# A nanobody against Pseudacidovorax lipid A deacylase

A phenylalanine on one strand of Pseudacidovorax lipid A deacylase marks the site where the starting nanobody's CDR loops converge. Every structure and effect on binding described here comes from computation, not measurement.

Target sequence: MDNRSRQGAGRHLKRRIAPLAFAAAAVLASAHAAAQEQVDEGRRFYVEGGSSVLHTQSTDSLTAGVMLPSQLFPSVPRQAGPLTLYWDLWASHWQAPRPDGSSAGYSQIGATAMWRHLLGEPGTPWFVELGLGGTVMDRLYETPRDRFSTAFQFTEVLGVGYRFGERQAYELSLRLQHFSNAGIKEPNPGANFVKLRFSMAW

Starting nanobody: EVQLVESGGGLVQAGGSLRLFCAASGFTFSFFSMAWLRQAPGKRREWVALIFPLGLTVYADSVKDRFTISRDNAKNTVSLQMNSLKPEDTAIYFCARPEPGDSALWGQGTQVTVSS

This is the structural model for those sequences.
């Protein structure tokens, strides 16, 4: 049985930026501690850019992030059948038109649990991956066509990518990413992006 | 079979406290955000609190500073500590898991009644 509900106003997320900044710092400090152990495999950093597609108001995004081995949280499994788990911690900028015709920027941070499956025979560089995560924006996204009712947004990612370079140090991937508040509060138009990511082993 | 089972509801006097629990099963709990929502008689269901997998919390204004959401990933539970309860907090409280595709899964709910 699928139930949906309305929620409180997202305006309170803006007024409570200090708690979000603290929580974000705590998450980054935890990722830093894991990186302090110098885990040589699976640690990557990336940049990615993309644009909205499907029913979404014209919006461009630029994202930077780190990809970390799943041991960041010991109670989270590192392996799910044929899939390898990693954490993706990131910050993004969105640029979109406002209802009055001017342009506005939005800052977003997020954390995404990603599962990766390597395609094909041993030695093939191809992979697919999928992910689920949560995000918070610094203010409510509002454009002529759409507005979000919450500063928090959940996200889902599907990607296909290619590894290259010595020890597969580089990756390039094409990604579809969806954002919504899962119907917890209306309006919930969602947003969809096609993104290109370049990552490097660190 | 994904299941969310709420418990801990009951009758409490205004000013009192109550702790709700939600037991989750059938999915990898630690990967999902969890939320509490409530529905008072004759009103639309409203969001109360949200907790992300990594522990960040967000609250509706009406419960800020009185309610605390927390999770225990080892036990697959999410809880809601409700302090300084008011008669207007009377509602059925639902545990929910936001889902891909703009929806949420939720349980059957637990009744909280706050008397004057």
């Amino acid at each position: 049985m699928d139930n949906r509900s309305r929620q409180g106003a997202g305006r309170h997320l803006k007024r409570r930026i200090a708690p979000l900044a603290f929580a974000a710092a705590a998450v980054l400090a935890s990722a830093h501690a894991a990186a302090q152990e110098q885990v040589d495999e699976g640690r990557r950093f990336y940049v990615e850019g993309g644009s909205s597609v499907l029913h979404t108001q014209s919006t461009d995004s630029l994202t930077a992030g780190v990809m970390l081995p799943s041991q960041l949280f010991p109670s989270v499994p590192r392996q799910a059948g044929p899939l390898t788990l990693y954490w993706d911690l990131w910050a993004s900028h969105w640029q979109a038109p406002r209802p009055d015709g001017s342009s506005a920027g939005y800052s977003q941070i997020g954390a995404t649990a990603m599962w990766r499956h390597l395609l094909g025979e041993p030695g093939t560089p191809w992979f697919v991956e999928l992910g689920l995560g949560g995000t918070v924006m610094d203010r409510l996204y509002e454009t002529p066509r759409d507005r979000f009712s919450t500063a928090f947004q959940f996200t889902e990612v599907l990607g296909v990518g290619y590894r290259f370079g010595e020890r597969q140090a580089y990756e390039l991937s094409l990604r579809l990413q969806h954002f919504s508040n899962a119907g917890i509060k209306e309006p919930n138009p969602g947003a969809n992006f096609v993104k290109l990511r370049f990552s490097m082993a660190w | 079979e994904v299941q969310l089972v709420e418990s801990g509801g009951g009758l409490v006097q205004a000013g009192g406290s109550l702790r709700l629990f939600c037991a989750a099963s059938g999915f990898t709990f630690s990967f999902f955000s969890m939320a509490w929502l409530r529905q008072a008689p004759g009103k639309r269901r409203e969001w109360v609190a949200l907790i992300f997998p990594l522990g960040l919390t967000v609250y509706a204004d009406s419960v800020k500073d009185r309610f605390t959401i927390s999770r225990d990933n080892a036990k697959n539970t999410v809880s809601l500590q409700m302090n300084s309860l008011k008669p207007e907090d009377t509602a059925i409280y639902f545990c929910a898991r936001p889902e891909p595709g703009d929806s949420a899964l939720w349980g059957q709910g637990t009744q909280v009644t706050v008397s004057s």

Numbering runs sequentially along each chain, not by an antibody scheme. Each step changes residues of the parent, the best nanobody so far.

## Phe52Trp, Leu54Ile, Leu56Ala

In CDR2, Phe52 lies on target Gly134, Thr135, Val136 and Phe154, Leu54 on target Phe73 and Trp87, and Leu56 on target Leu20. Predicted affinity decreases when they change together. No reliable pose emerges, though tryptophan may be too bulky against the strands.

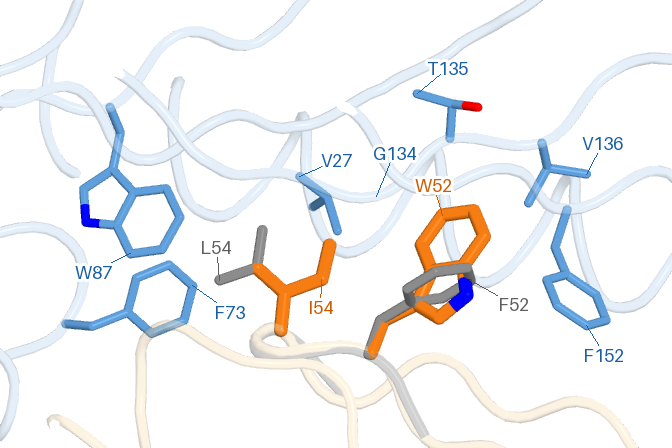
Phe52Trp and Leu54Ile overlaid on the parent's pose near target Phe73, Trp87 and Val136, with old side chains gray, new ones orange and target residues blue. The close-ups each come from a single predicted structure, whose polar contacts are dashed; the description keeps to bonds found in a majority of the models.

## Phe32Asp, Leu50Ile, Asp102Lys

Phe32 in CDR1 touches target Leu132, Leu50 in CDR2 meets target Phe152 and Phe154, and Asp102 in CDR3 hydrogen-bonds to target Ser180. This combination is expected to hurt. Its placement is uncertain, but a charge beside leucine and a reversed charge at the hydrogen bond are both plausible costs.

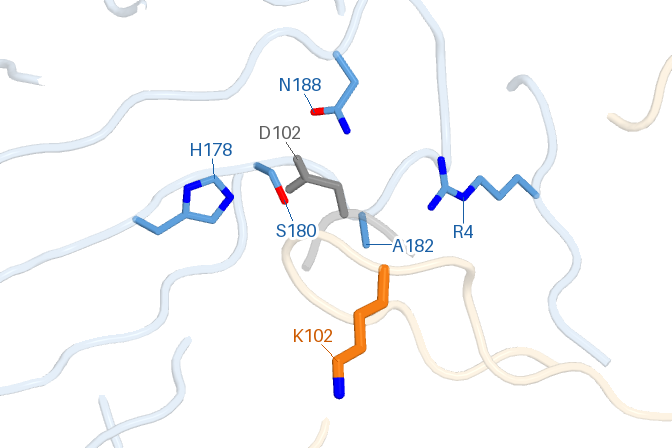
Asp102Lys overlaid on the parent's pose near target His178 and Ser180.

## Pro53Ala, Val58Leu, Ser103Gly

In CDR2, Pro53 has no lasting contact and Val58 grazes target Phe152, while Ser103 in CDR3 brushes target Ala182. The variant is predicted to bind far more tightly and becomes the parent. In a shifted pose, Ala53 rests on target Trp87 and Leu58 on Phe152, while Gly103 still only brushes Ala182. Better hydrophobic packing probably contributes, though this step isolates no single change.

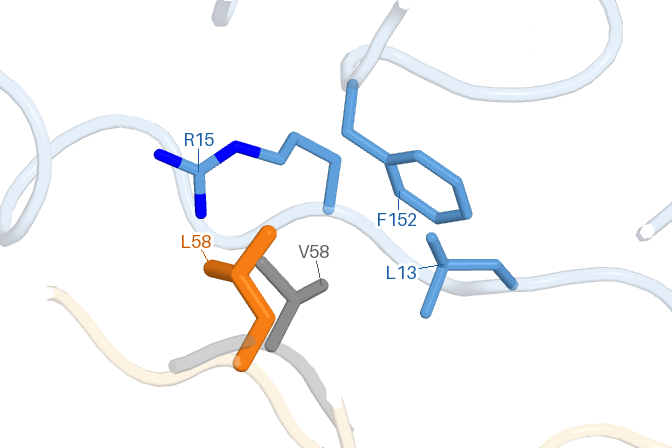
Val58Leu with target Leu13, Arg15 and Phe152.

## Leu58Glu

Glutamate replaces the CDR2 leucine resting on target Phe152, and predicted affinity decreases. Glu58 only skims target Val136, and binder Asp102 loses its hydrogen bond to target Ser180. A carboxylate is probably a poor partner for the aromatic ring.

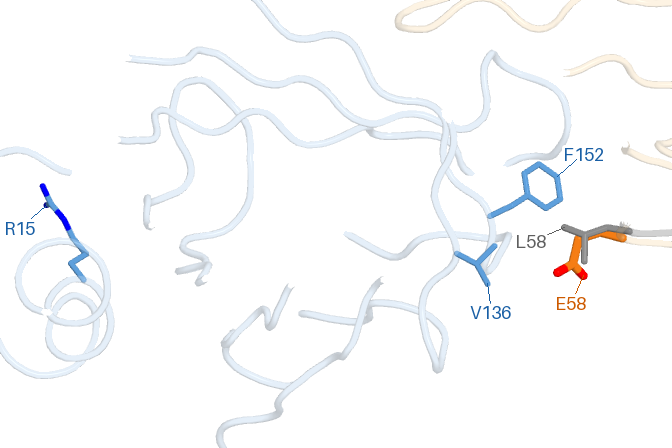
Leu58Glu with target Arg15, Val136 and Phe152.

## Leu58Ala

The same leucine on target Phe152 is trimmed to alanine. This variant is predicted to bind more weakly. Ala58 makes no lasting contact, suggesting that the position needs reach as well as nonpolar character.

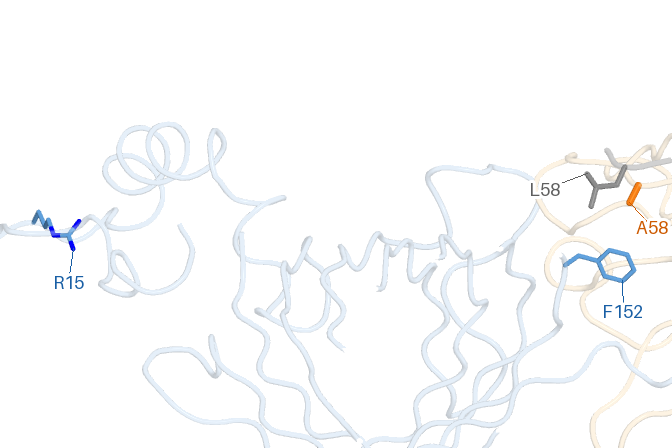
Leu58Ala with target Arg15 and Phe152.

## Phe31Leu, Phe52Ile, Pro98His

Phe31 in CDR1 nestles among target Val76, Leu85, Trp87, Ala113 and Trp115. Binder Phe52 covers target Gly134 and Val136, and Pro98 in CDR3 meets target Phe154. Predicted affinity decreases sharply. The variant cannot be placed reliably; losing flat aromatic surfaces and crowding Phe154 could each contribute.

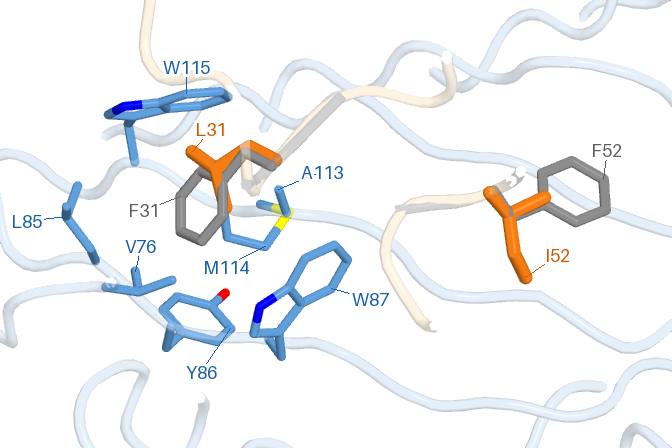
Phe31Leu and Phe52Ile overlaid on the parent's pose, with target Leu85, Trp87 and Trp115.

## Glu99Phe

Glu99 in CDR3 only grazes target Glu156. Phenylalanine here is expected to hurt badly. No dependable pose results, and the faint original contact does not explain so large a loss.

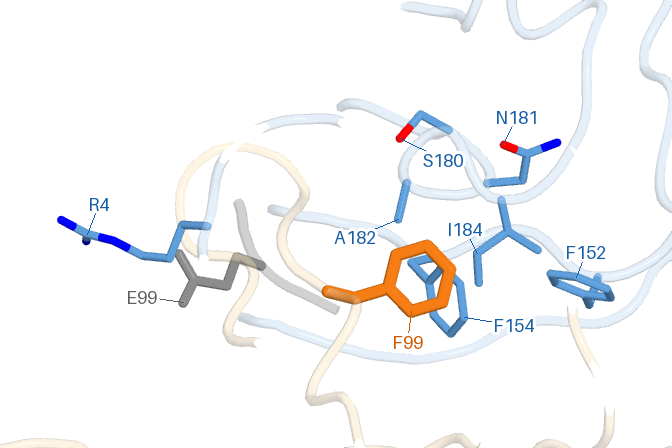
Glu99Phe overlaid on the parent's pose near target Phe152, Phe154 and Ser180.

## Phe31Met, Pro100Thr, Ala104Trp

Binder Phe31 occupies the patch around target Trp115. In CDR3, Pro100 lies against target Leu132 and Glu156, and Ala104 skims target Ala182. The variant is predicted to bind much more weakly. Its contacts are unresolved, but the lost ring or a reshaped CDR3 may be responsible.

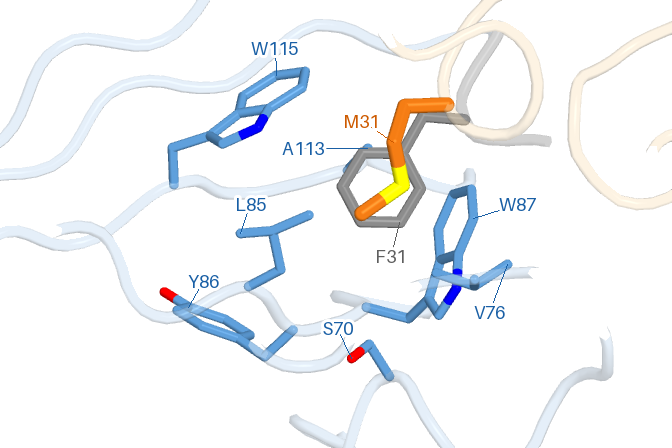
Phe31Met with target Val76, Leu85, Trp87 and Trp115.

## Leu58Tyr, Tyr59Ile, Leu105Val

Binder Leu58 touches target Phe152, whereas neighboring Tyr59 and Leu105 in CDR3 have no regular partner. Together these changes are expected to hurt. The pose moves, Tyr58 reaches target Val136 and Phe152, and the other two remain unengaged. Tyrosine's wider contact does not explain the loss, which could arise at any of these positions.

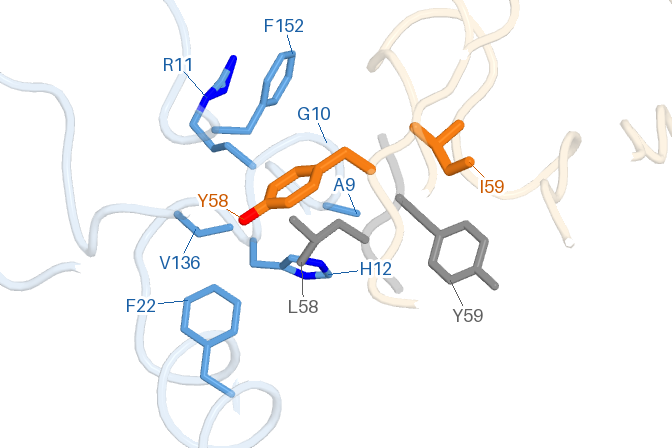
Leu58Tyr and Tyr59Ile with target His12, Val136 and Phe152.

## Phe52Pro, Pro98Ile, Gly103Ser

Binder Phe52 covers target Gly134 and Val136, Pro98 meets target Phe154, and Gly103 brushes target Ala182. A large decrease in predicted affinity follows, with no trustworthy pose. Proline at 52 removes a ring and restricts the backbone, which may disturb CDR2, but the CDR3 changes could also matter.

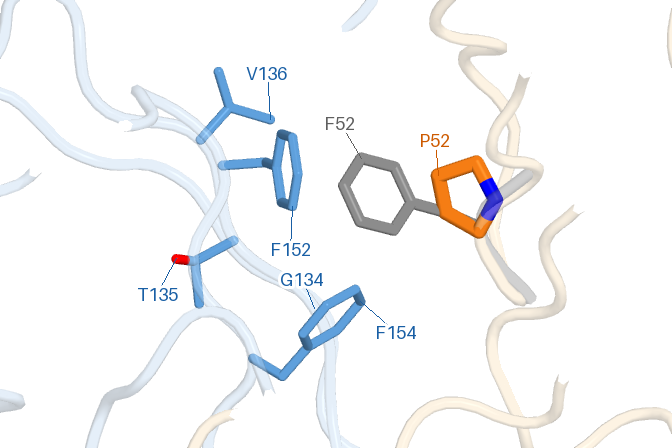
Phe52Pro overlaid on the parent's pose near target Gly134, Val136 and Phe154.

## Phe32Pro, Leu58Gly, Gly103Ser

Binder Phe32 sits on target Leu132 and Leu58 on target Phe152, while Gly103 skims target Ala182. This set is expected to hurt greatly. The new contacts are uncertain, but stripping hydrophobic side chains while altering backbone flexibility is a likely cause.

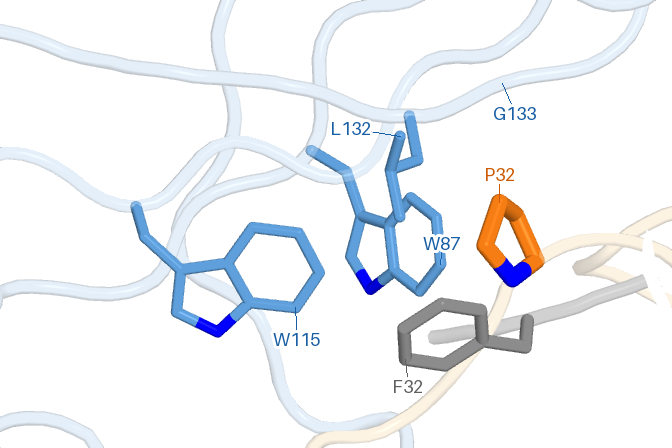
Phe32Pro with target Trp87, Trp115 and Leu132.

## Phe29Ile, Leu54Val

Phe29 in CDR1 has no lasting contact, and Leu54 in CDR2 touches target Phe73 and Trp87. Predicted affinity increases, and both changes carry forward. Ile29 stays unengaged, Val54 keeps the leucine's partners and adds target Ala111, and binder Phe52 gains target Thr135. The shorter side chain may seat CDR2 more snugly, although Ile29 could contribute indirectly.

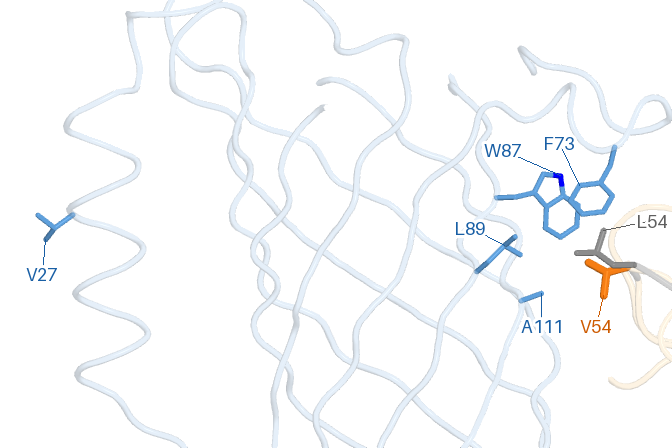
Leu54Val with target Phe73, Trp87 and Ala111.

## Met34Val

Met34 in CDR1 makes no persistent contact with the target. Valine is expected to help, and this variant becomes the parent. Val34 is equally unengaged, and packing is lost between binder Phe52, Val54 and Pro100 and target Thr135, Phe73 and Glu156, respectively. The contacts do not explain the gain; this position usually faces the nanobody's core and may influence loop shape.

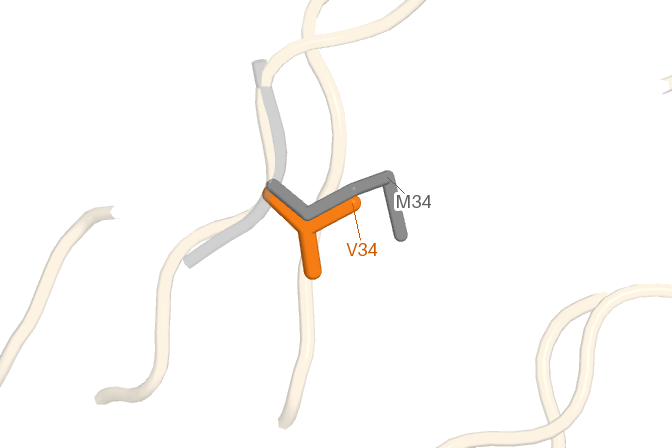
Met34Val with the earlier binder overlaid on the new pose and no target residue near enough to draw.

## Tyr59Trp

Tyr59 in CDR2 has no regular partner on the target. With tryptophan, predicted affinity is about the same, so the parent stays. The pose shifts but Trp59 finds no partner either, suggesting that either ring is tolerated.

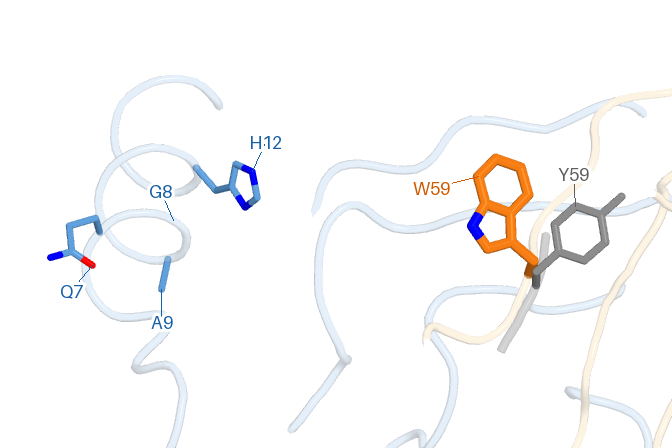
Tyr59Trp with target Gln7, Ala9 and His12.

## Leu56Pro, Glu99Gly, Pro100Ser

Leu56 in CDR2 now lacks a stable contact, while Glu99 and Pro100 in CDR3 graze target Glu156. The variant is predicted to bind far more weakly and has no reliable pose. With so little contact to lose, altered loop shape from the glycine and proline changes is a plausible cause.

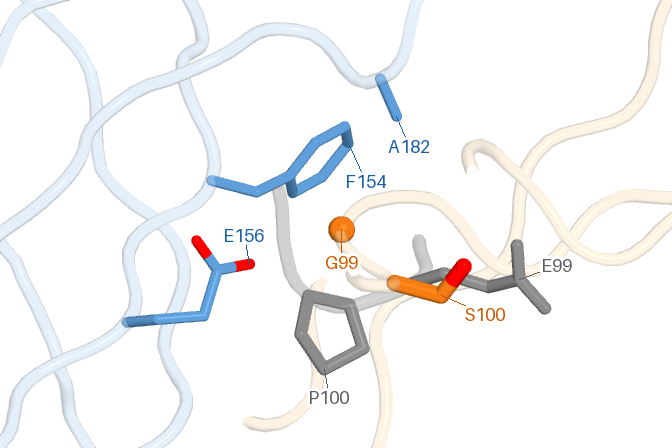
Pro100Ser and Glu99Gly overlaid on the parent's pose near target Phe154, Glu156 and Ala182.

## Ser33Asp, Leu56Ile, Asp102Thr

Ser33 in CDR1 touches target Phe154, and binder Leu56 is unengaged. Binder Asp102 hydrogen-bonds to target His178 and Ser180, and backbone to backbone with target Gly183. Predicted affinity decreases steeply.

In the shifted pose, Thr102 merely brushes target Ser180 and Ala182, Asp33 sits on Phe154, Ile56 stays free, and binder Phe31 loses target Leu85. The missing hydrogen bonds and a charge against an aromatic ring are likely costs.

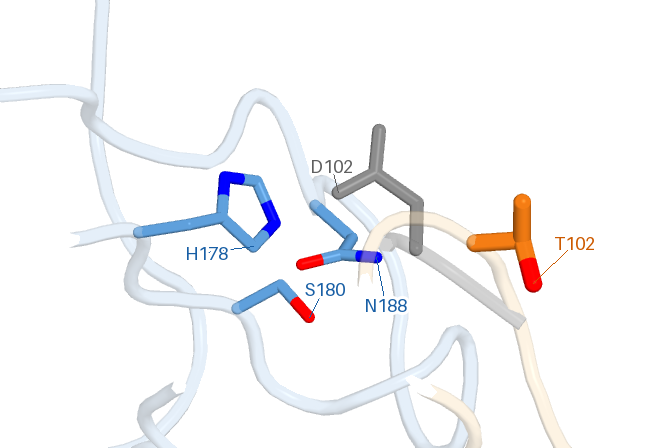
Asp102Thr with target His178, Ser180 and Asn188.

## Phe31Gln, Thr57Ser

Binder Phe31 lies against target Val76, Leu85 and Trp115, and Thr57 in CDR2 has no lasting contact. The pair is expected to hurt severely. The pose moves, Gln31 keeps only Trp115, and Ser57 remains free. A polar amide probably covers this hydrophobic patch poorly, though its effect is not isolated.

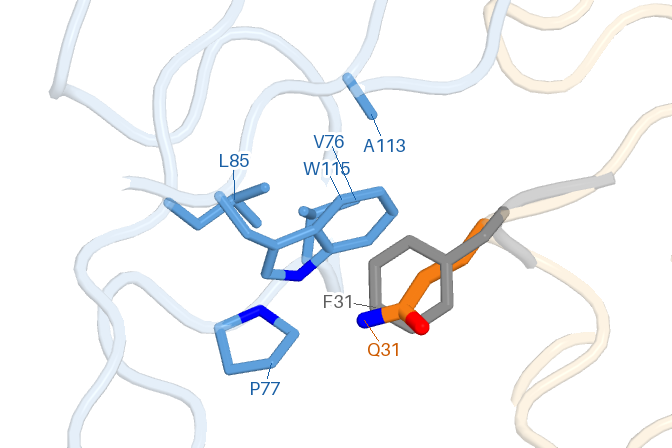
Phe31Gln with target Val76, Leu85 and Trp115.

## Ala53Val, Leu56Lys

In CDR2, Ala53 now just skims target Trp87, and Leu56 is unengaged. This variant is predicted to bind more weakly. Val53 presses on Trp87 in a shifted pose, and Lys56 finds no partner. Binder Val54 regains target Phe73 and Asp102 adds a backbone hydrogen bond to target Asn188, but binder Phe31 loses target Leu85. A poorer fit at Phe31 may outweigh the gains.

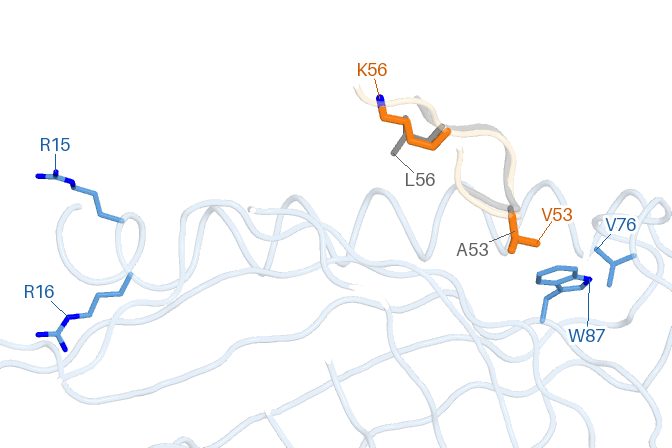
Ala53Val and Leu56Lys with target Arg15, Arg16, Val76 and Trp87.

## Phe29Ile, Met34Val, Pro53Ala, Leu54Val, Val58Leu and Ser103Gly together

The best design carries these changes. It has a confidently modelled interface and is predicted to bind far more tightly than the start.

Final nanobody: EVQLVESGGGLVQAGGSLRLFCAASGFTISFFSVAWLRQAPGKRREWVALIFAVGLTLYADSVKDRFTISRDNAKNTVSLQMNSLKPEDTAIYFCARPEPGDGALWGQGTQVTVSS

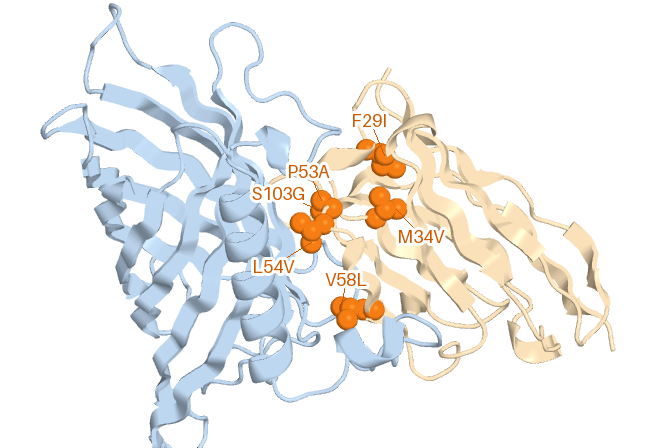
The final complex, with the target pale blue, the binder pale orange and side chains that differ from the start as orange spheres.

The predictions favor broad hydrophobic cover of the target's strands. Aromatic rings suit binder position 31, against target Val76, Leu85 and Trp115, position 32, against target Leu132, and position 52, over target Gly134 and Val136, although all were varied only in combination. Leucine at 58, reaching target Phe152, outperforms both alanine and glutamate as single changes. Compact Ala53 and Val54 suit the area around target Trp87. Binder Ser33, Leu50 and Pro98 surround target Phe154, and framework Leu37 and Trp47 cover target Ile184.

The favored polar anchor is binder Asp102, bonding to target His178, Ser180 and Gly183, with the binder's Gly101 backbone also reaching His178. The predictions argue against charged or polar replacements on the hydrophobic patches, phenylalanine at 99, and combinations that disturb CDR3 from Pro98 to Pro100.